Minibinder against a bacterial TPM domain protein: variant notes

The target is a TPM domain-containing protein from bacteria, and the sequence below may be a single domain of it. The binder is a 93-residue minibinder.

Target sequence: MTRRQILQRMEVPRVEEALRAAERRSSGEIRVSLVPFFWGDVRRAGERAFHRLGMTATRERNGVLIFVVPARRRFAIIGDEGIHARVGQDFWEHVSRILARHFQAGDFTTGLVEGIQEIGERLAAHFPSAGPRDENELPDEVDLGQPV
Starting design: QEEEELRRYDNDGFTLKRIKLDDGGSYYYVLMRRDRRGRWFLIALLGPPNTSPEEIEREIREILREALRDSDVDDPDIERIVELALRNAREQE

The binder sits against one target strand, R73 to G79, and the helices beside it. The site mixes nonpolar surface (F50, F75, I77, I78, W92, A100, F103) with many arginines (R43, R61, R72, R73, R74, R97, R101) and a few acids (E47, D80, E81, E93). In the starting model, binder strand 3 (R39 to L46) lies along the target strand, with backbone hydrogen bonds from W40, L42, A44 and L46 to G79, I77, F75 and R73. Around it, K17 pairs with E93, D22 with R101, E59 with R72 and R74, and D70 with R43. The structures and the outcomes reported below, whether gains, losses or ties, are all computational estimates; none was measured.

1. The first variant was M32E + R39M + A44W + D70K. In the starting design, the binder's M32 contacted Q89 and E93, R39 lay against F50, I78 and D80, A44 paired its backbone with F75, and D70 formed a salt bridge with R43. Together, the four mutations probably impaired binding badly, and the starting design remained the running best. The model gave no reliable placement, so no new contacts can be read. D70K put a positive charge near R43 and M32E a negative one near E93, which may have contributed, but the four effects cannot be separated.

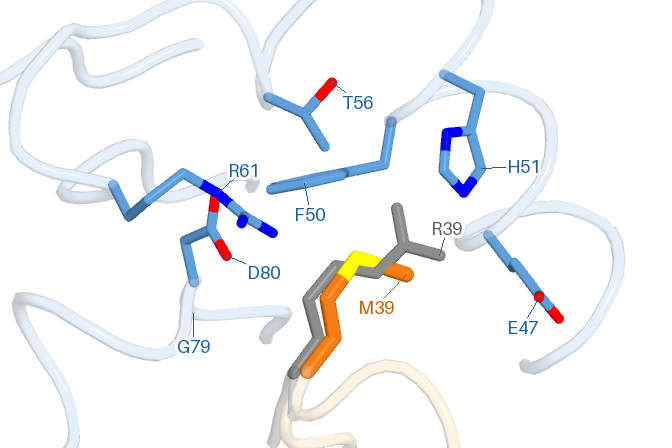
R39M, with the old side chain in gray, the new one in orange and target residues including F50, I78 and D80 in blue. Throughout, dashed lines are the polar contacts of just the one model drawn; the description keeps to bonds found in a majority of the models.

2. The next variant was F41E, a single mutation in strand 3. F41 lay against the target's R43. Versus the running best, the F41E variant was probably much the weaker binder, and it was not kept. Its placement was too uncertain to show what E41 touched. The likely cost was nonpolar surface exchanged for a charge; any attraction between E41 and R43 evidently did not make up for it.

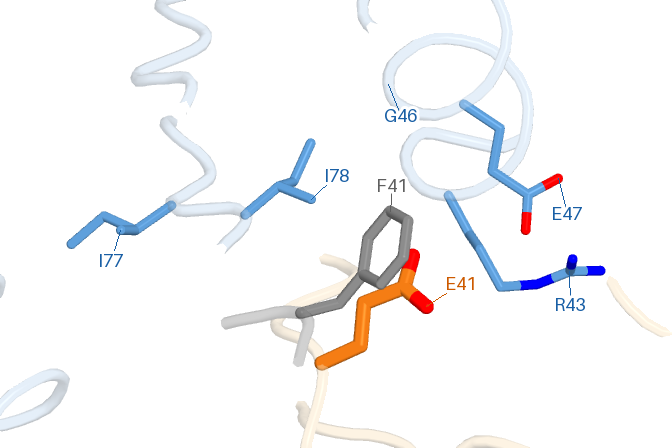
F41E laid onto the earlier design's pose, with R43, E47 and I78 among the target residues shown.

3. This variant combined K17Y + L42Y + I43A + L45D. K17 held a salt bridge with E93. L42 paired its backbone with I77 and filled space against I77, W92 and S96. I43 and L45 made only light contact, I43 near V42, R43, F75 and A76, and L45 near R73 and R74. K17Y + L42Y + I43A + L45D, compared with the running best, was predicted to reduce affinity for the target sharply, so none of it was carried forward. The modelled complex was not dependable. Losing the K17 charge and changing the nonpolar L42 are both plausible causes, but the set does not say which mattered.

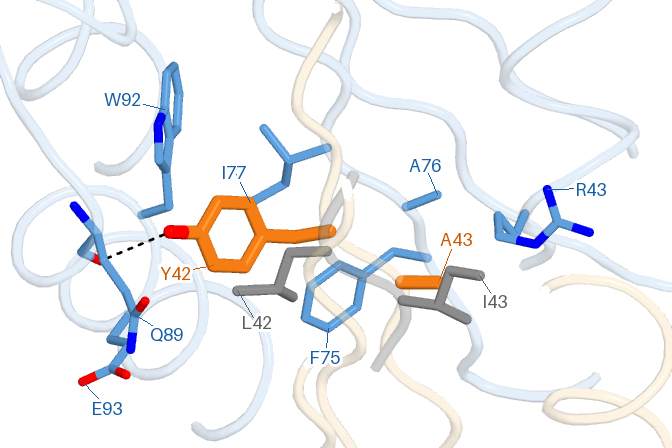
L42Y and I43A, with R43, F75, I77 and W92 among the target residues shown.

4. E59Q tested helix 2, where E59 formed salt bridges with R72 and R74. The mutation kept the side chain's size but removed its charge. E59Q probably impaired binding, and by a wide margin; E59 stayed in the running best. No trustworthy interface came out of the model. The loss of the negative charge facing two arginines is the likely reason.

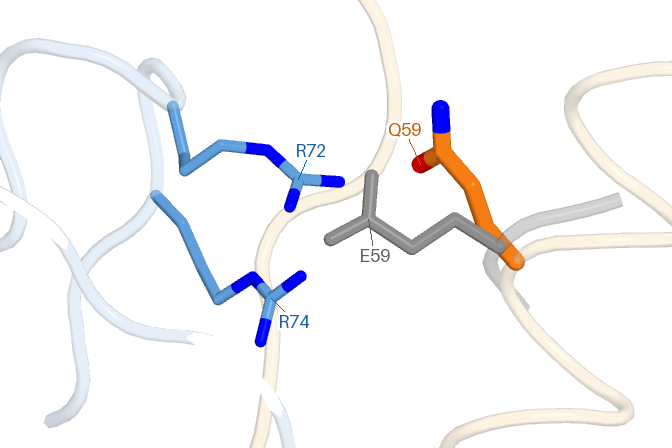
E59Q laid onto the earlier design's pose, with R72 and R74 of the target.

5. E59R went further at the same position, replacing the acid that paired with R72 and R74 with a base. Versus the running best, the E59R variant was probably the weaker binder by far, and it was dropped. Again the binder could not be placed with confidence. Repulsion between like charges may have added to the loss of the acid, which had already looked costly in E59Q.

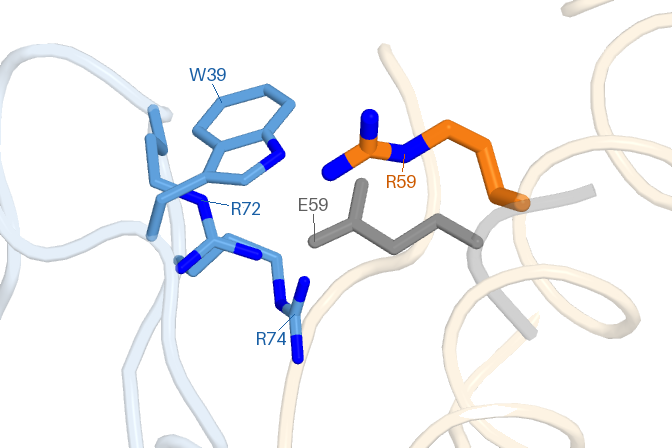
E59R, with R72 and R74 of the target nearby.

6. R39E reversed the charge at the start of strand 3, where R39 lay across F50 and I78 and reached D80. R39E, compared with the running best, was predicted to reduce affinity for the target severely, and R39 was retained. The model offered no firm contacts for E39. This part of the target carries D80 and E81, so repulsion between acids is a reasonable explanation.

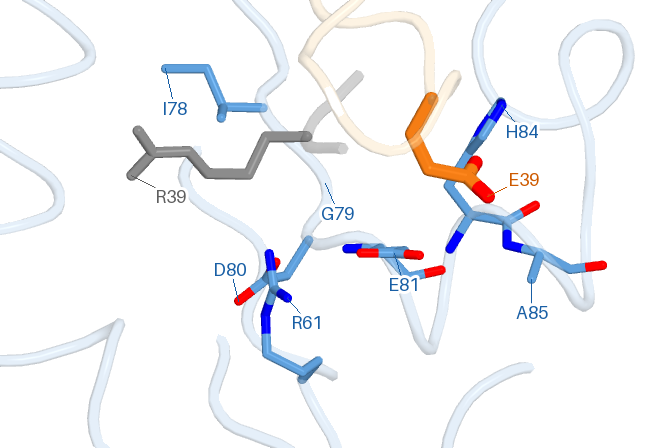
R39E laid onto the earlier design's pose, with I78, D80 and E81 among the target residues shown.

7. L45V was a small change in strand 3, one nonpolar residue for a slightly smaller one. L45 had only slight contact with R73 and R74. L45V probably impaired binding, again by a large margin, and L45 was kept. No dependable contacts were modelled for V45. The slight contacts of L45 do not explain so large a drop.

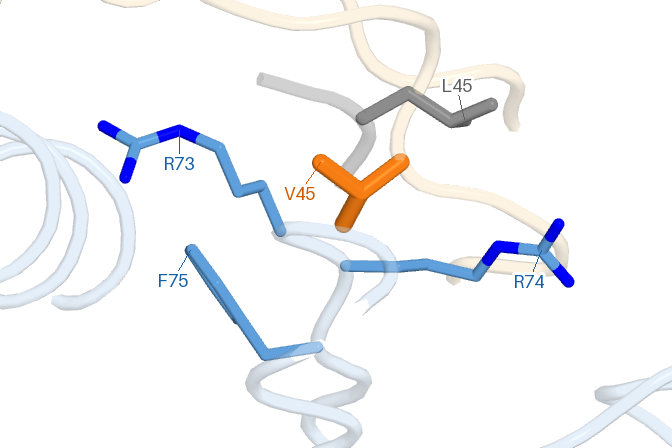
L45V laid onto the earlier design's pose, with R73, R74 and F75 of the target.

8. L45K put a long, positively charged side chain at the same place, beside R73 and R74. Versus the running best, the L45K variant was probably the weaker binder, and much weaker, so the starting design still stood. Its position on the target was unresolved. Repulsion from the two arginines may have added to the problem, but the uncharged L45V was also predicted to do badly, so charge cannot be the whole story.

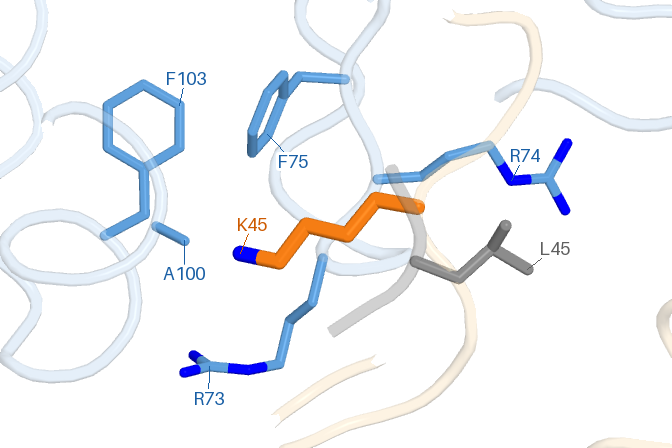
L45K laid onto the earlier design's pose, with R73, R74 and F103 among the target residues shown.

9. L21A trimmed a loop residue that covered A100, R101 and Q104. L21A, compared with the running best, was predicted to preserve affinity for the target, and it was not carried forward. A21 had no lasting contact of its own, and I19 lost its contact with E93. E66 also lost its contact with D41, another acid. The L21 side chain seems to have contributed little that the rest of the interface could not supply.

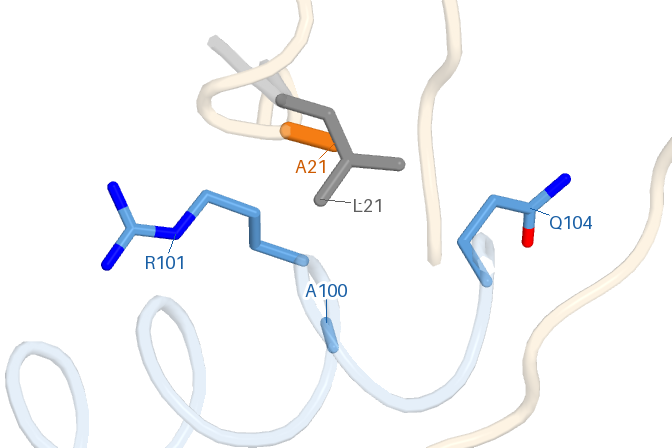
L21A, with A100, R101 and Q104 of the target.

10. R39L replaced the arginine over F50, I78 and D80 with a nonpolar residue. R39L was predicted to improve binding, and it was carried forward as the new running best. L39 kept contact with all three residues, while the neighboring R37 gained a salt bridge with E47 and a hydrogen bond to H51. A nonpolar side chain probably suits F50 and I78 better than a charged one.

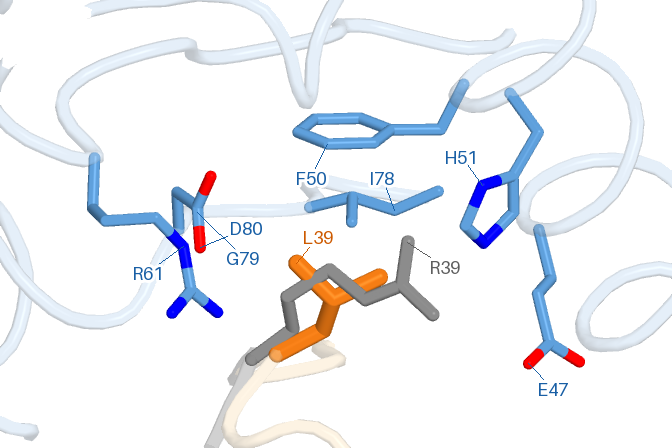
R39L, with F50, I78 and D80 among the target residues shown.

11. On that background came S26E + M32L + W40F + R87E. S26 touched Q104, M32 lay on Q89 and E93, W40 covered H84, Q89 and W92, and R87 had no lasting contact. Versus the running best, the variant was probably an equally good binder, and the running best did not change. E26 hydrogen-bonded to Q104 through its backbone, L32 touched R43 instead, and F40 kept its backbone pairing with G79 but, of the three side-chain contacts, only H84. Y27 gained hydrogen bonds at S96 and R97, which may have offset the lost contacts.

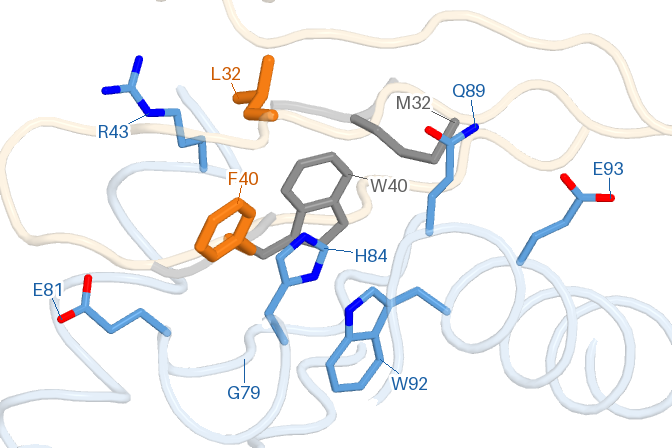
W40F and M32L, with R43, H84, Q89 and W92 among the target residues shown.

12. L21A + L39A + N50R + E66Q came next. L21 touched A100, R101 and Q104; L39 covered F50, I78 and D80; N50 lay on R73; E66 sat near the like-charged D41. L21A + L39A + N50R + E66Q, compared with the running best, was predicted to reduce affinity for the target, and L39 stayed. A39 reached only F50, A21 hardly met Q104, and R50 had no steady partner. Lost nonpolar contact at position 39 is a likely contributor, though the mutations were not tested apart.

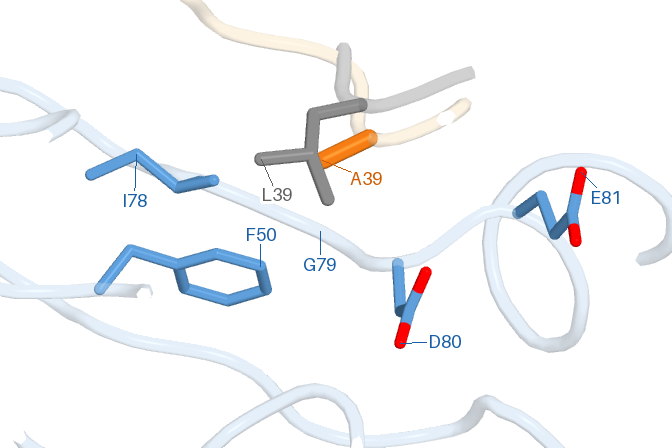
L39A, with F50, I78 and D80 among the target residues shown.

13. This variant carried Y28V + M32N + G47I + N50G. Y28 spread over S96, R97 and A100 with hydrogen bonds to S96 and R97, M32 touched Q89 and E93, G47 hydrogen-bonded to R73 through its backbone, and N50 lay on R73. The four mutations probably made no difference to binding, and none was kept. V28 and G50 had no steady contacts, N32 only grazed R43, and the backbone bond of I47 went to Q104. Y27 gained a hydrogen bond to S96 and I19 regained E93, which perhaps compensated.

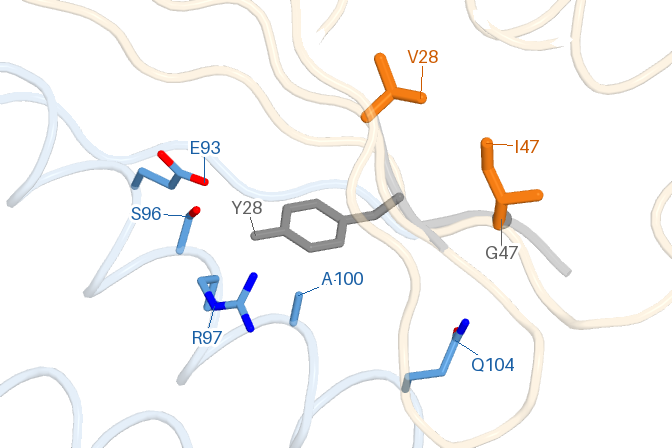
Y28V and G47I, with S96, R97, A100 and Q104 among the target residues shown.

14. W40F + F41L + A44G + I60V was mostly a strand 3 change. W40 covered H84, Q89 and W92, F41 touched R43, E47 and I78, A44 paired its backbone with F75 and also lay against it, and I60 met nothing on the target. Versus the running best, this variant was probably the stronger binder, and all four mutations were carried forward with R39L. F40 kept every contact of W40, G44 kept the backbone bond, and L41 held only E47. L46 also gained contact with F75 and a backbone hydrogen bond to R74. Phenylalanine is aromatic like tryptophan, which may be why position 40 held its contacts, but no single mutation can take the credit for the gain.

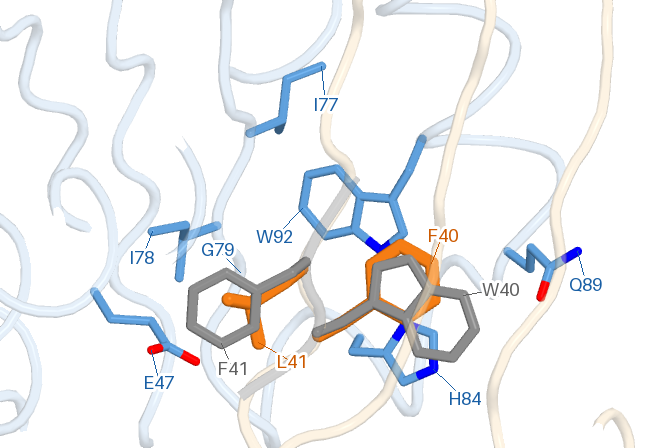
W40F and F41L, with E47, G79, H84, Q89 and W92 among the target residues shown.

15. Y28M + G38K + L45E + E59Y followed. Y28 contacted F75, S96, R97 and A100, with hydrogen bonds to S96 and R97; G38 lay near E81, L45 rested on R74, and E59 formed salt bridges with R72 and R74. Y28M + G38K + L45E + E59Y, compared with the running best, was predicted to reduce affinity for the target, and it was set aside. E45 formed a new salt bridge with R74, and K38 a backbone bond with E81. M28, however, lost the hydrogen bonds, and Y59 had only faint contact with the arginines. The new acid probably did not replace what E59 and Y28 had supplied.

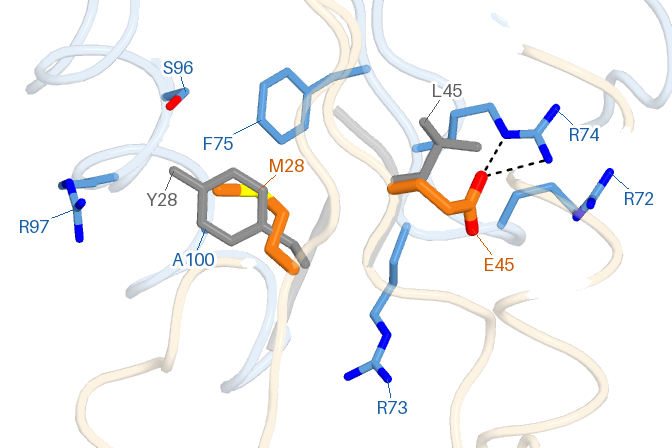
Y28M and L45E, with R74, F75, S96 and R97 among the target residues shown.

16. M32L was tried alone, at the position where M32 touched Q89 and E93. M32L probably impaired binding, so M32 remained. L32 left those two residues for R43, and S26 lost its contact with Q104. These losses may explain the result, though the same mutation had been tolerated in company on the earlier background.

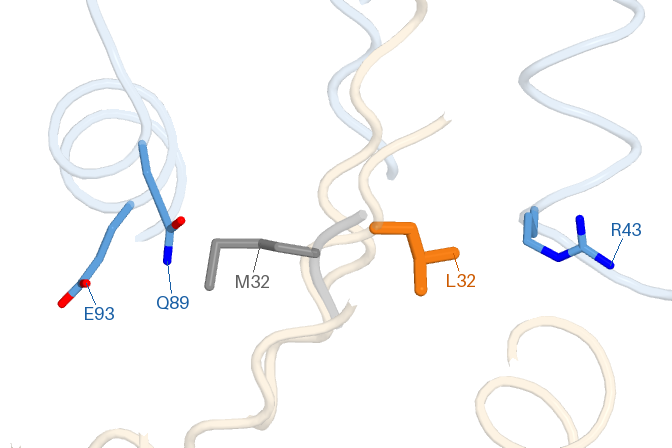
M32L, with R43, Q89 and E93 of the target.

17. I19W + L21V + Y28Q + L46E altered four contact positions. I19 lay on R97, L21 on A100 and Q104, and Y28 on F75, S96, R97 and A100; L46 touched R73, F75, A100, F103 and Q104. Versus the running best, the variant was probably an equally good binder, and it was not adopted. W19 added E93, and V21 added R101. Q28 kept A100 and a hydrogen bond to S96, while E46 lost F75 and F103 but hydrogen-bonded to Q104. The gains and losses may have roughly cancelled.

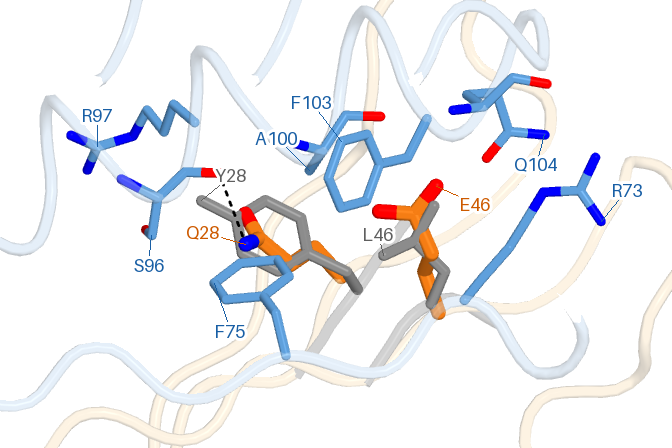
L46E and Y28Q, with R73, F75, S96, F103 and Q104 among the target residues shown.

18. R37F replaced a loop arginine that rested on H51. R37F, compared with the running best, was predicted to preserve affinity for the target, and R37 was left in place. F37 still lay against H51, though T51 of the binder lost its hydrogen bond to R74. An aromatic ring seems able to cover H51 as well as arginine does.

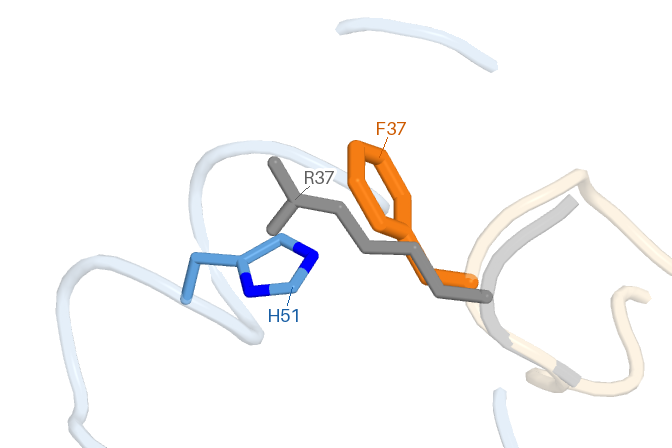
R37F, with H51 of the target.

The overall best was the variant from paragraph 14, which carries R39L + W40F + F41L + A44G + I60V and is predicted to bind better than the starting design.

Final design: QEEEELRRYDNDGFTLKRIKLDDGGSYYYVLMRRDRRGLFLLIGLLGPPNTSPEEIEREVREILREALRDSDVDDPDIERIVELALRNAREQE

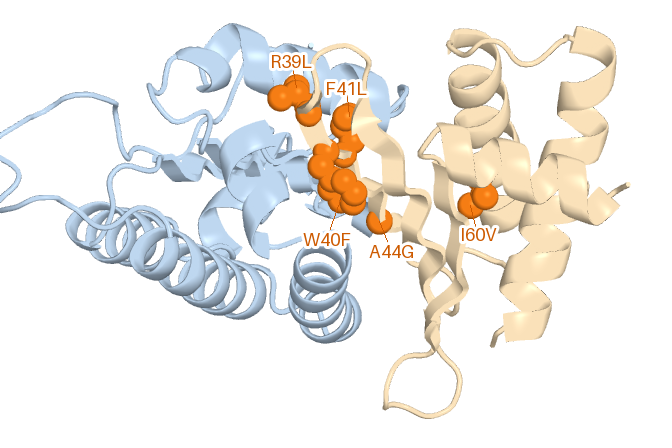
The whole final complex, with the target in pale blue, the binder in pale orange and the side chains that differ from the start as orange spheres.

What this target wants from a binder, as far as the predictions go, is a strand laid along R73 to G79 with mostly nonpolar side chains. Position 39 favors leucine over F50 and I78; an acid there, near D80 and E81, is best avoided. Position 40 accepts phenylalanine as well as tryptophan against H84, Q89 and W92, and position 41 should stay nonpolar. Glycine is acceptable at 44, though only within a favorable group. L42 fills the space near I77 and W92, and its one replacement came in a failed group. L45 is best kept, for reasons the contacts do not make clear.

Outside the strand, E59 matters most: the predictions favor an acid facing R72 and R74, and neutral or positive replacements fared worse. K17 opposite E93 and D70 opposite R43 make sense by charge, but were changed only in groups. M32 is the safer choice by Q89 and E93, though its replacements were sometimes tolerated in company. Positions 21 and 37 look forgiving, and position 28 may be, since two of its three replacements were tolerated within groups. The main things to avoid are positive charge beside the arginines, negative charge beside the acids, and the loss of nonpolar cover over F50 and I78.